Scientist: The surface this nanobody covers is a mostly helical face of alkyl hydroperoxide reductase AhpD from Desulfovibrionales, taking in both ends of the chain.

The target sequence is: MEPAEKATELFRQMNKNRRDVFKAYQSFTSSIKKGSSIEDKYQSLILIACSILSQCDMCISLHVQNAATHGATKDEIIDAGLLAVAMGGSPRMMYMRHIYEEVDKLFD

The starting nanobody is: EVQLVESGGGLVQPGRSLTLSCAASGFTFDDNFSGWYRQAPGKQRELVAAIQKDNIFYADSVKGRFTISRDNAKNSIYLQMNSLRPEDTALYYCAASEDDEFGAYWGQGTQVTVSS

Structure prediction before any mutation:
């Protein structure tokens, strides 16, 4: 199962058996994003970098897809990940493979 | 309870067209993220097209052939699929979310088969 598919299944399970907690978390994150002075595209790019630093393959896949849907280019997505590598070094560089896998599905 | 119900799938010949529909209940598309994903047998699920507010995205593999649209009066989204190819054969899912990171709602899928 692909990382983004695993994340979706997790969200479905949480929505089923811990609905109030899951809805509260969605409400919290939605408030951060809707109230932000940073445009959606750049929010998504920042979250890609955060995901690489966190070494979260599911997070990387979701945020790459989100960045693309908000108009980010392939190069912008790759460069957002590389900024995280500049901070985190080679263990974070290994997680760039998830970015390349996702961009290959979305872009030619 | 949120339900997304896809329809319009079927068997068609290459070069032909289909329109997929997705109707929502318990959820309102409005300016929320919504879109179409597909999964062919033995392959990964992939995002095909998405719409959020005035922003529209298409995967490069379908750009110029597929069109996503939203009808807020019918609380529905559509995928117009033109110039269909055998590689478009897949189970097509409707998805929507109030938060594009979490809480995505999914339909059961509608099968599209493109074959001679």
């Amino acid at each position: 199962m692909e990382p983004a598919e695993k994340a979706t299944e997790l969200f479905r399970q949480m929505n089923k058996n811990r609905r109030d907690v899951f809805k509260a978390y969605q409400s919290f994150t939605s408030s951060i994003k809707k109230g932000s002075s940073i445009e959606d595209k750049y929010q998504s790019l920042i979250l890609i970098a955060c995901s690489i630093l966190s070494q979260c393959d599911m997070c990387i896949s979701l945020h790459v897809q989100n960045a693309a849907t908000h108009g980010a280019t392939k190069d912008e997505i790759i460069d957002a990940g590389l900024l995280a590598v500049a901070m985190g070094g080679s263990p974070r560089m290994m997680y760039m493979r998830h970015i390349y896998e996702e961009v290959d599905k979305l872009f030619d | 309870e949120v339900q997304l119900v896809e329809s319009g799938g079927g068997l068609v010949q290459p070069g032909r067209s289909l329109t997929l529909s997705c109707a929502a209940s318990g959820f309102t598309f409005d300016d929320n993220f919504s879109g179409w994903y597909r999964q062919a047998p033995g392959k990964q699920r992939e995002l095909v097209a998405a719409i959020q507010k005035d922003n529209i995205f298409y995967a490069d593999s379908v750009k110029g052939r597929f069109t996503i649209s939203r009808d807020n009066a019918k609380n529905s989204i559509y995928l117009q699929m033109n110039s269909l190819r055998p590689e478009d054969t897949a189970l097509y899912y409707c998805a929507a979310s109030e938060d594009d990171e979490f809480g995505a709602y999914w339909g059961q899928g509608t099968q599209v088969t493109v074959s001679s």

Colleague: Numbering runs sequentially along each chain, with no antibody scheme. The structures and binding effects may be plausible, but all are computed rather than measured.

Scientist: So if I introduce Q52Y/E101G/A104Y into the binder, does binding go down?

Colleague: No, predicted binding goes up. The start has no reliable placement on the target, whereas this candidate settles into one. In CDR2, Tyr52 rests against target His70. In CDR3, the Gly101 backbone hydrogen-bonds to target Asn66 and Thr69, and Tyr104 meets target Phe11 and Phe22. Rings suit those aromatic partners, though no mutation can take sole credit. This becomes the parent, the best design so far, on which further mutations are made.

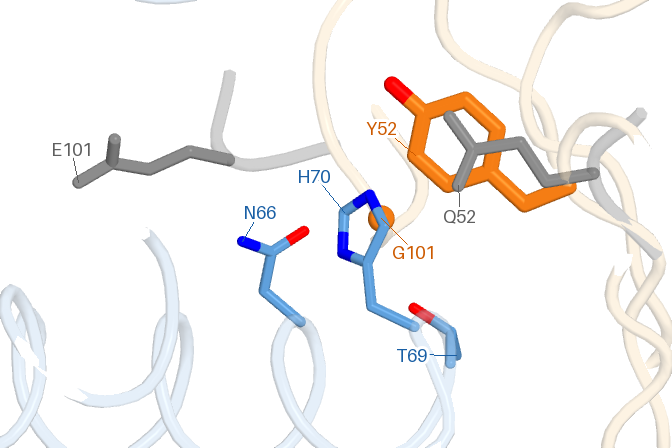
E101G and Q52Y near target Asn66, Thr69 and His70, with the old binder laid onto the new pose, old side chains gray, new ones orange and target residues blue. In every panel, a dashed line is a polar contact in that particular model; the text goes by what most predictions agree on, which may be fewer bonds.

Scientist: Is Y104L likely to strengthen binding?

Colleague: No, it probably weakens it greatly. Binder Tyr104 lies against target Phe11 and Phe22, and with leucine the nanobody has no dependable pose. Hydrophobicity alone seems insufficient for this patch.

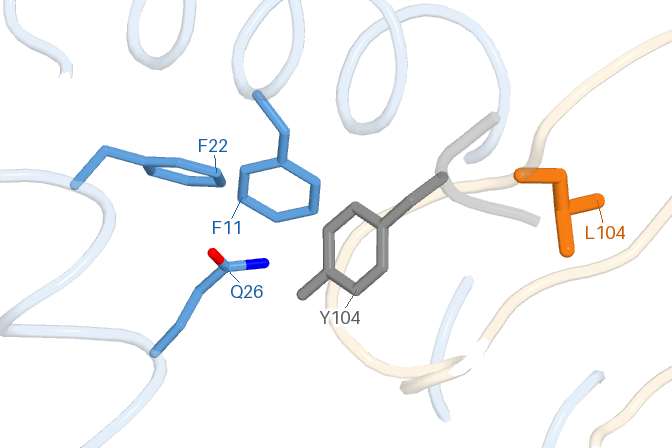
Y104L with target Phe11, Phe22 and Gln26.

Scientist: Suppose F102Y/G103R were introduced. What would happen to binding?

Colleague: It would probably weaken sharply. Binder Phe102 nestles against target Phe11, Leu62 and Gln65, while binder Gly103 just grazes target Thr8. The candidate has no convincing placement. An added hydroxyl or a long charged side chain may fit poorly here, but their effects can't be separated.

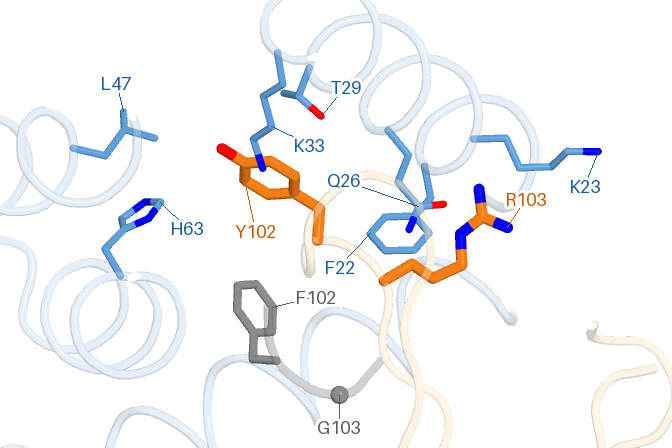
F102Y/G103R laid onto the parent's pose, with target residues including Phe22, Gln26 and Lys33.

Scientist: I'm curious whether F33Y/D100L/Y104F leaves the target bound more firmly than the parent does.

Colleague: No, far less firmly, by prediction. In the parent, binder Phe33 touches target Thr69, binder Asp100 forms a salt bridge with target Lys33, and binder Tyr104 covers the aromatic patch. Leucine cannot keep that bridge, which may be one reason no clear pose emerges.

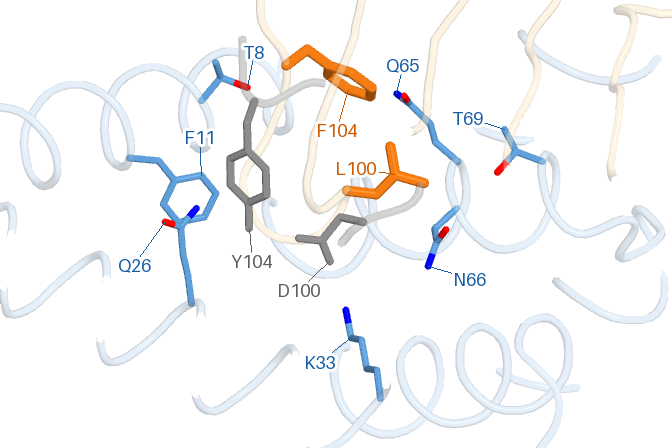
Y104F and D100L with target residues including Phe11, Gln26, Lys33 and Asn66.

Scientist: If I introduce D99G/G103P, does binding drop?

Colleague: No, it is predicted to rise greatly, making this the new parent. Binder residue 99 gives up its hydrogen bonds to target Ser30 and Lys33 and its salt bridge to Lys34. Binder Pro103, like the glycine, only brushes target Thr8. Elsewhere, binder Phe57 gains contact with target Thr69, binder Glu98 pairs with target Lys23, and binder Asp100 hydrogen-bonds to target His70, although binder Gly101 loses its bond to Thr69. The benefit may come from a reshaped CDR3.

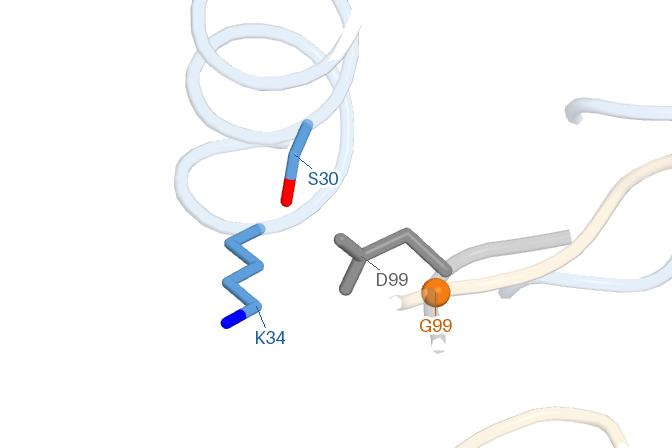
D99G with target Ser30 and Lys34.

Scientist: Is P103F likely to improve binding?

Colleague: No, it probably weakens it. The ring makes no more of target Thr8 than proline does. Meanwhile, binder Asp100, Tyr104 and Tyr105 lose interactions with target His70, Asn15 and Arg19, respectively. That suggests proline's constrained backbone helps position its neighbours.

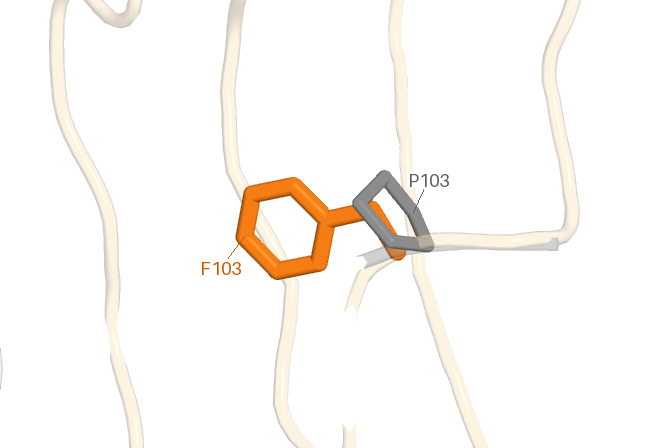
P103F, with no target residue near enough to draw.

Scientist: What would happen with F57M/D100H/Y105W?

Colleague: Binding would probably fall steeply. In the parent, Phe57 lies against target Ala68, Thr69 and Leu106. Binder Asp100 pairs with target Lys33 and bonds to His70, and binder Tyr105 hydrogen-bonds to target Arg19 and Lys23. With all three replaced, the pose is too uncertain to show which matters most.

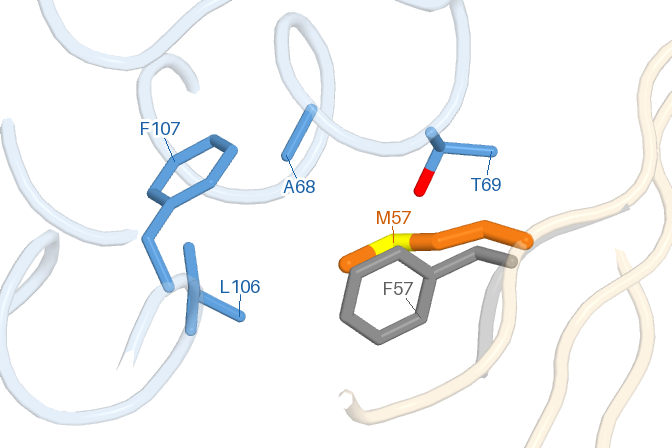
F57M with target Ala68, Thr69, Leu106 and Phe107.

Scientist: Does N55Q leave the target more firmly bound?

Colleague: Yes, more firmly in the prediction. Binder Asn55 simply touches target His70, whereas Gln55 hydrogen-bonds to it, plausibly because the amide reaches farther. The candidate comes out ahead despite losing some interactions, including binder Lys53's salt bridge to target Asp40 and binder Tyr105's bond to target Lys23. Gln55 is carried forward.

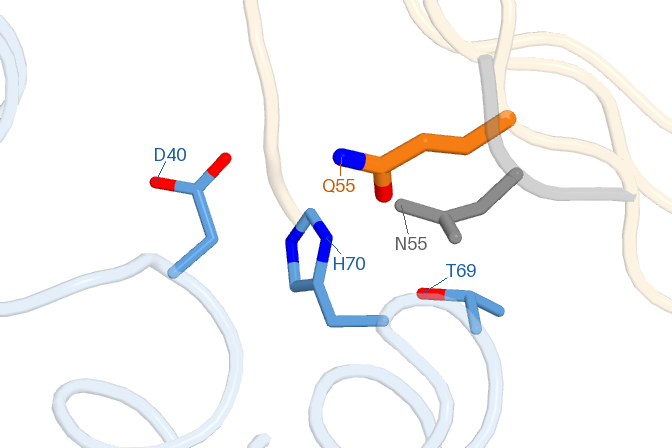
N55Q with target Asp40, Thr69 and His70.

Scientist: So if I introduce P103F on this parent, does binding go down?

Colleague: Yes, predicted binding drops a long way. Either side chain scarcely reaches target Thr8, and binder Arg45 even gains a backbone hydrogen bond to target Glu5. The contacts don't explain the loss.

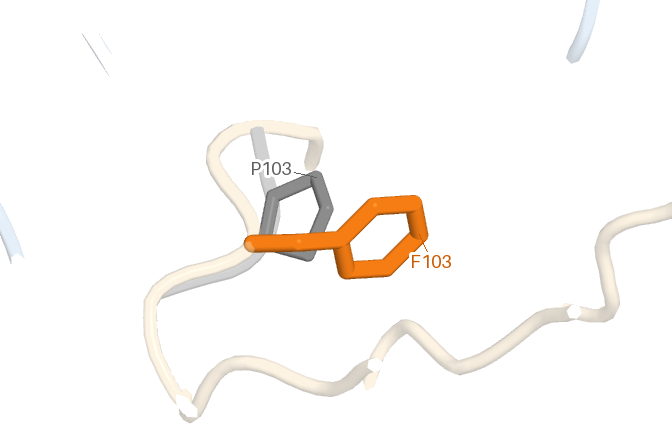
P103F in close-up, with no target residue within drawing range.

Scientist: Is F57R/Y104H/Y105D likely to strengthen binding?

Colleague: No, it probably weakens it severely, and no trustworthy pose remains. Arginine brings charge where binder Phe57 meets target Ala68, Thr69 and Leu106. Histidine offers target Phe11 and Phe22 a smaller ring, and aspartate replaces the tyrosine bonded to target Arg19. Any of these could contribute.

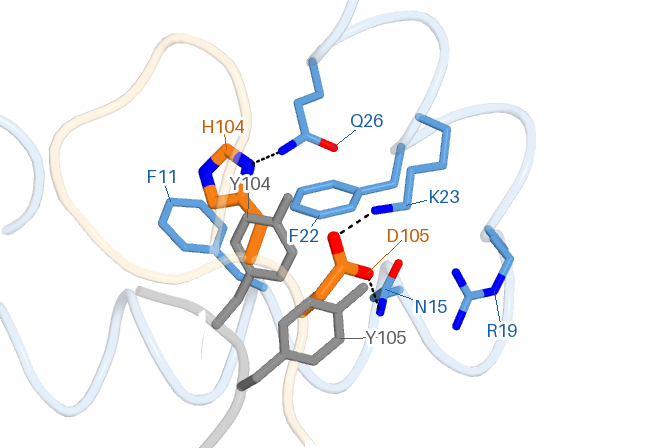
Y104H and Y105D with target residues including Phe11, Arg19, Phe22 and Lys23.

Scientist: Suppose S97A/P103F were introduced. How would binding respond?

Colleague: It would probably weaken. Binder residue 97 has no lasting target contact either way, and residue 103 still only skims target Thr8. Binder Asp100 trades its hydrogen bond to target His70 for a backbone bond to Asn66, while binder Phe33 gains contact with that histidine. The result fits the earlier cost of replacing proline.

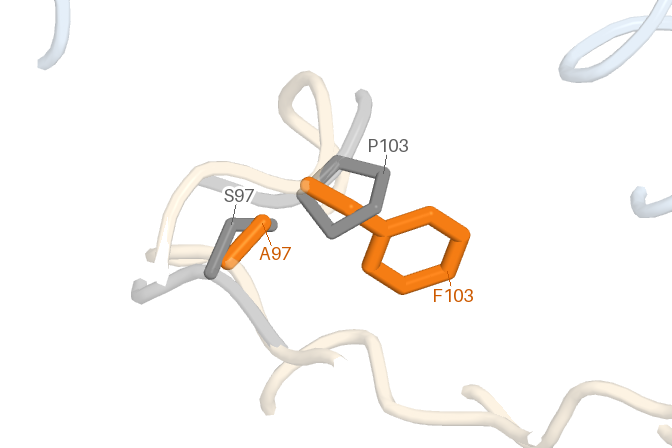
S97A/P103F, with no target residue close enough to appear.

Scientist: I wonder whether Q55I/P103L holds the target more firmly than the parent.

Colleague: No, it is expected to hold far less firmly. Isoleucine cannot reproduce binder Gln55's hydrogen bond to target His70, and leucine removes the proline's restraint near target Thr8. Both are plausible causes, but there is no settled pose to inspect.

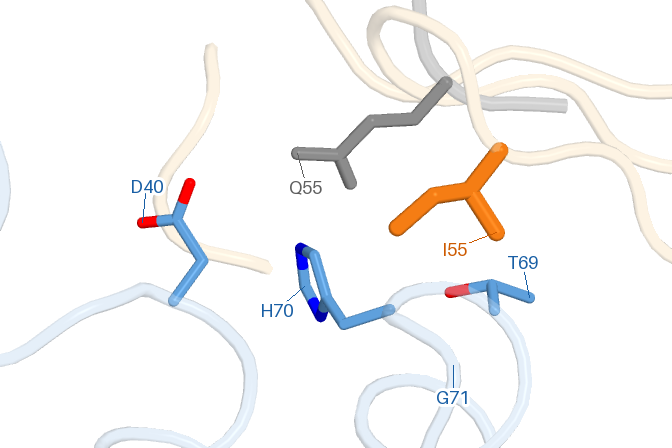
Q55I with target Asp40, Thr69, His70 and Gly71.

Scientist: If I introduce Y52N/Y104P, does binding fall?

Colleague: Yes, computed binding falls heavily. Asparagine lets go of target His70, and proline of target Phe11 and Phe22. The nanobody shifts, bringing its Pro103 against target Leu62, while its framework residues Gln44 and Leu47 lose contacts with target Glu2, Lys105 and Leu106. One or both tyrosines may help fix the overall orientation.

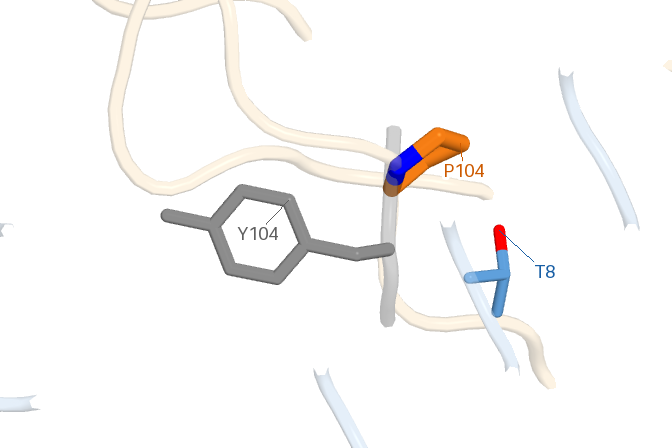
Y104P with target Thr8, the old binder laid onto the new pose.

Scientist: Is F33R/P103L/Y104Q likely to tighten binding?

Colleague: No, it probably loosens it. Binder residue 33 exchanges contact with target Thr69 for a hydrogen bond to Asn66, and binder Leu103 only grazes target Phe11. Binder Gln104 keeps target Phe22 but loses Phe11. Thinner coverage of that patch, or the missing proline, may outweigh new contacts elsewhere with target Glu5, Lys33 and Thr69.

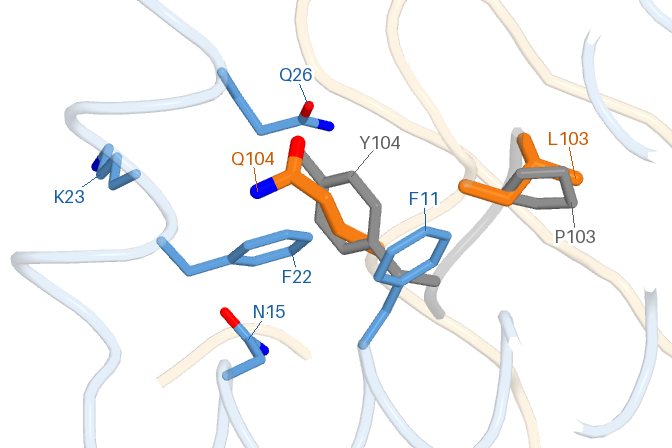
Y104Q and P103L with target residues including Phe11, Asn15 and Phe22.

Scientist: What would Q55L/D100N/Y104I do to binding?

Colleague: It would probably become much weaker. Binder Leu55 and Asn100 stay near target His70 without their predecessors' hydrogen bonds. Binder Ile104 retains only target Phe22, and binder Phe102 also loses target Phe11. New links from binder Tyr52 and Lys53 to target Asp40 apparently don't compensate.

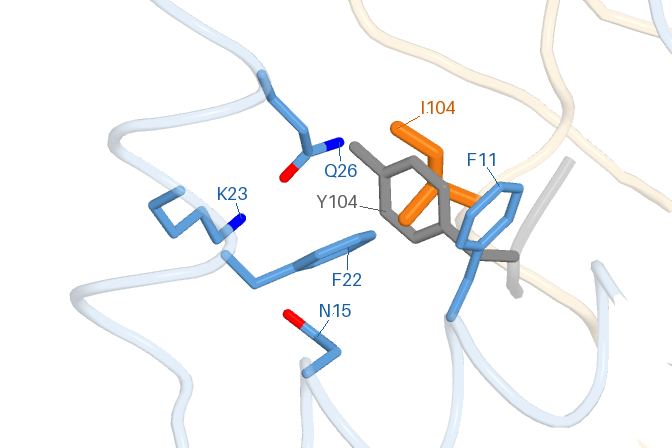
Y104I with target residues including Phe11, Phe22 and Gln26.

Scientist: Would Q55N/S97G/Y104K leave the target bound more firmly?

Colleague: No, much less firmly as modelled, with no reliable placement. The candidate shortens the amide that bonds to target His70 and puts a charge where tyrosine meets target Phe11 and Phe22. Binder Ser97 has no stable contact to lose, though glycine might slacken the loop.

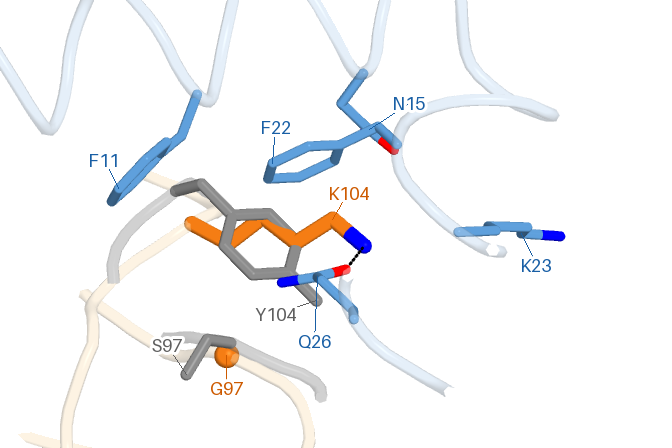
Y104K and S97G with target residues including Phe11, Phe22 and Lys23.

Scientist: So if I introduce F33R/G99D, does binding go down?

Colleague: No, it is predicted to go up, and this becomes the parent. Binder Asp99 regains the hydrogen bond to target Ser30 and salt bridge to Lys34 that glycine lacks. Binder Arg33 only brushes target Asn66 and Thr69, where phenylalanine rests against the threonine, and binder Gln39 gains a bond to target Glu5. Neither mutation is isolated, but the result hints that the earlier D99G/G103P gain owes more to proline than to glycine.

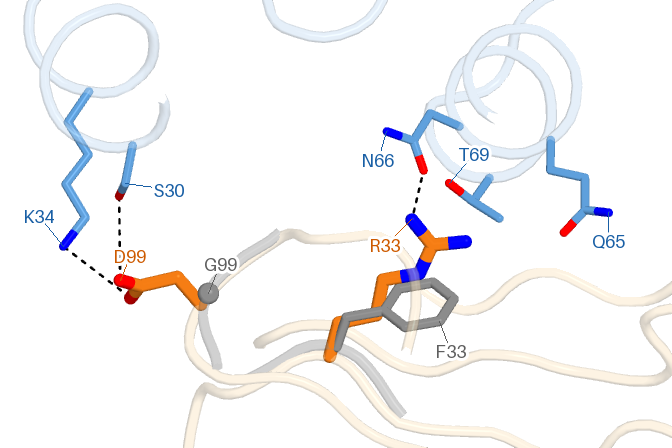
F33R/G99D with target Ser30, Lys34, Gln65, Asn66 and Thr69.

Scientist: Is S34M/Q55N/Y104Q likely to strengthen binding?

Colleague: No, it probably weakens it greatly. Binder residue 34 makes no persistent contact in either form, and binder Asn55 lacks the bond to target His70. Binder Gln104 hydrogen-bonds to target Asn15 and Gln26 and keeps Phe22, but loses Phe11. Framework contacts with target Glu5 and Lys105 also go. The new polar interactions seem a poor exchange.

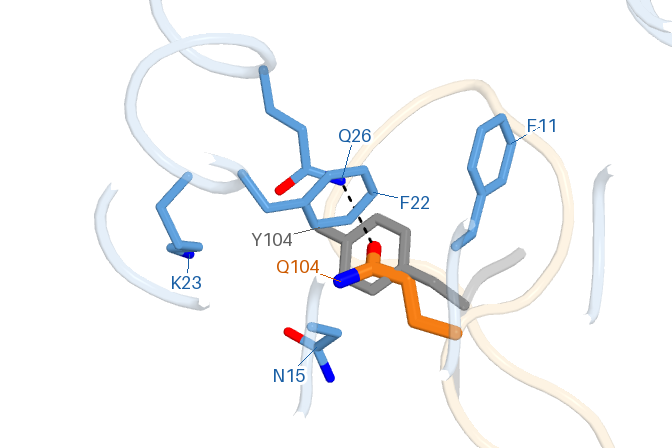
Y104Q with target residues including Phe11, Asn15, Phe22 and Gln26.

Scientist: Which design ranks highest overall?

Colleague: The parent carrying F33R/Q52Y/N55Q/E101G/G103P/A104Y relative to the start. It has a confidently modelled interface and is predicted to bind far better than the starting nanobody.

Its sequence is: EVQLVESGGGLVQPGRSLTLSCAASGFTFDDNRSGWYRQAPGKQRELVAAIYKDQIFYADSVKGRFTISRDNAKNSIYLQMNSLRPEDTALYYCAASEDDGFPYYWGQGTQVTVSS

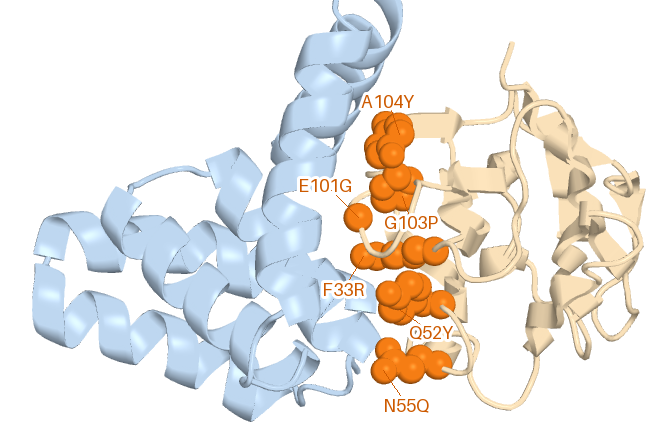
The whole final complex, with the target pale blue, the binder pale orange and side chains that differ from the start as orange spheres.

Scientist: What does this target want from a binder?

Colleague: The predictions favor aromatic coverage by CDR3, with binder Tyr104 against target Phe11, Phe22 and Gln26, and binder Phe102 against target Thr8, Phe11 and Leu62. Between them they favor Pro103, apparently for loop shape. Around target His70, they favor a ring at binder position 52 and hydrogen-bond partners in binder Gln55 and Asp100.

In the best model, the binder's acidic Glu98 and Asp99 meet target Lys23 and Lys34, although position 99 can also be glycine. Binder Tyr105 bonds to target Arg19, and binder Phe57 covers target Ala68, Thr69 and Leu106. The framework contributes too, with Gln44, Arg45, Leu47 and Asp60 engaging the ends of the target chain.

The predictions argue most directly against leucine at binder position 104, phenylalanine at 103 and the shorter amide at 55. On the less direct evidence of combined mutations, they also favor avoiding other replacements for Tyr104, other bulky residues at 103, nonpolar side chains at 55, and loss of the ring at 57 or the acid at 100.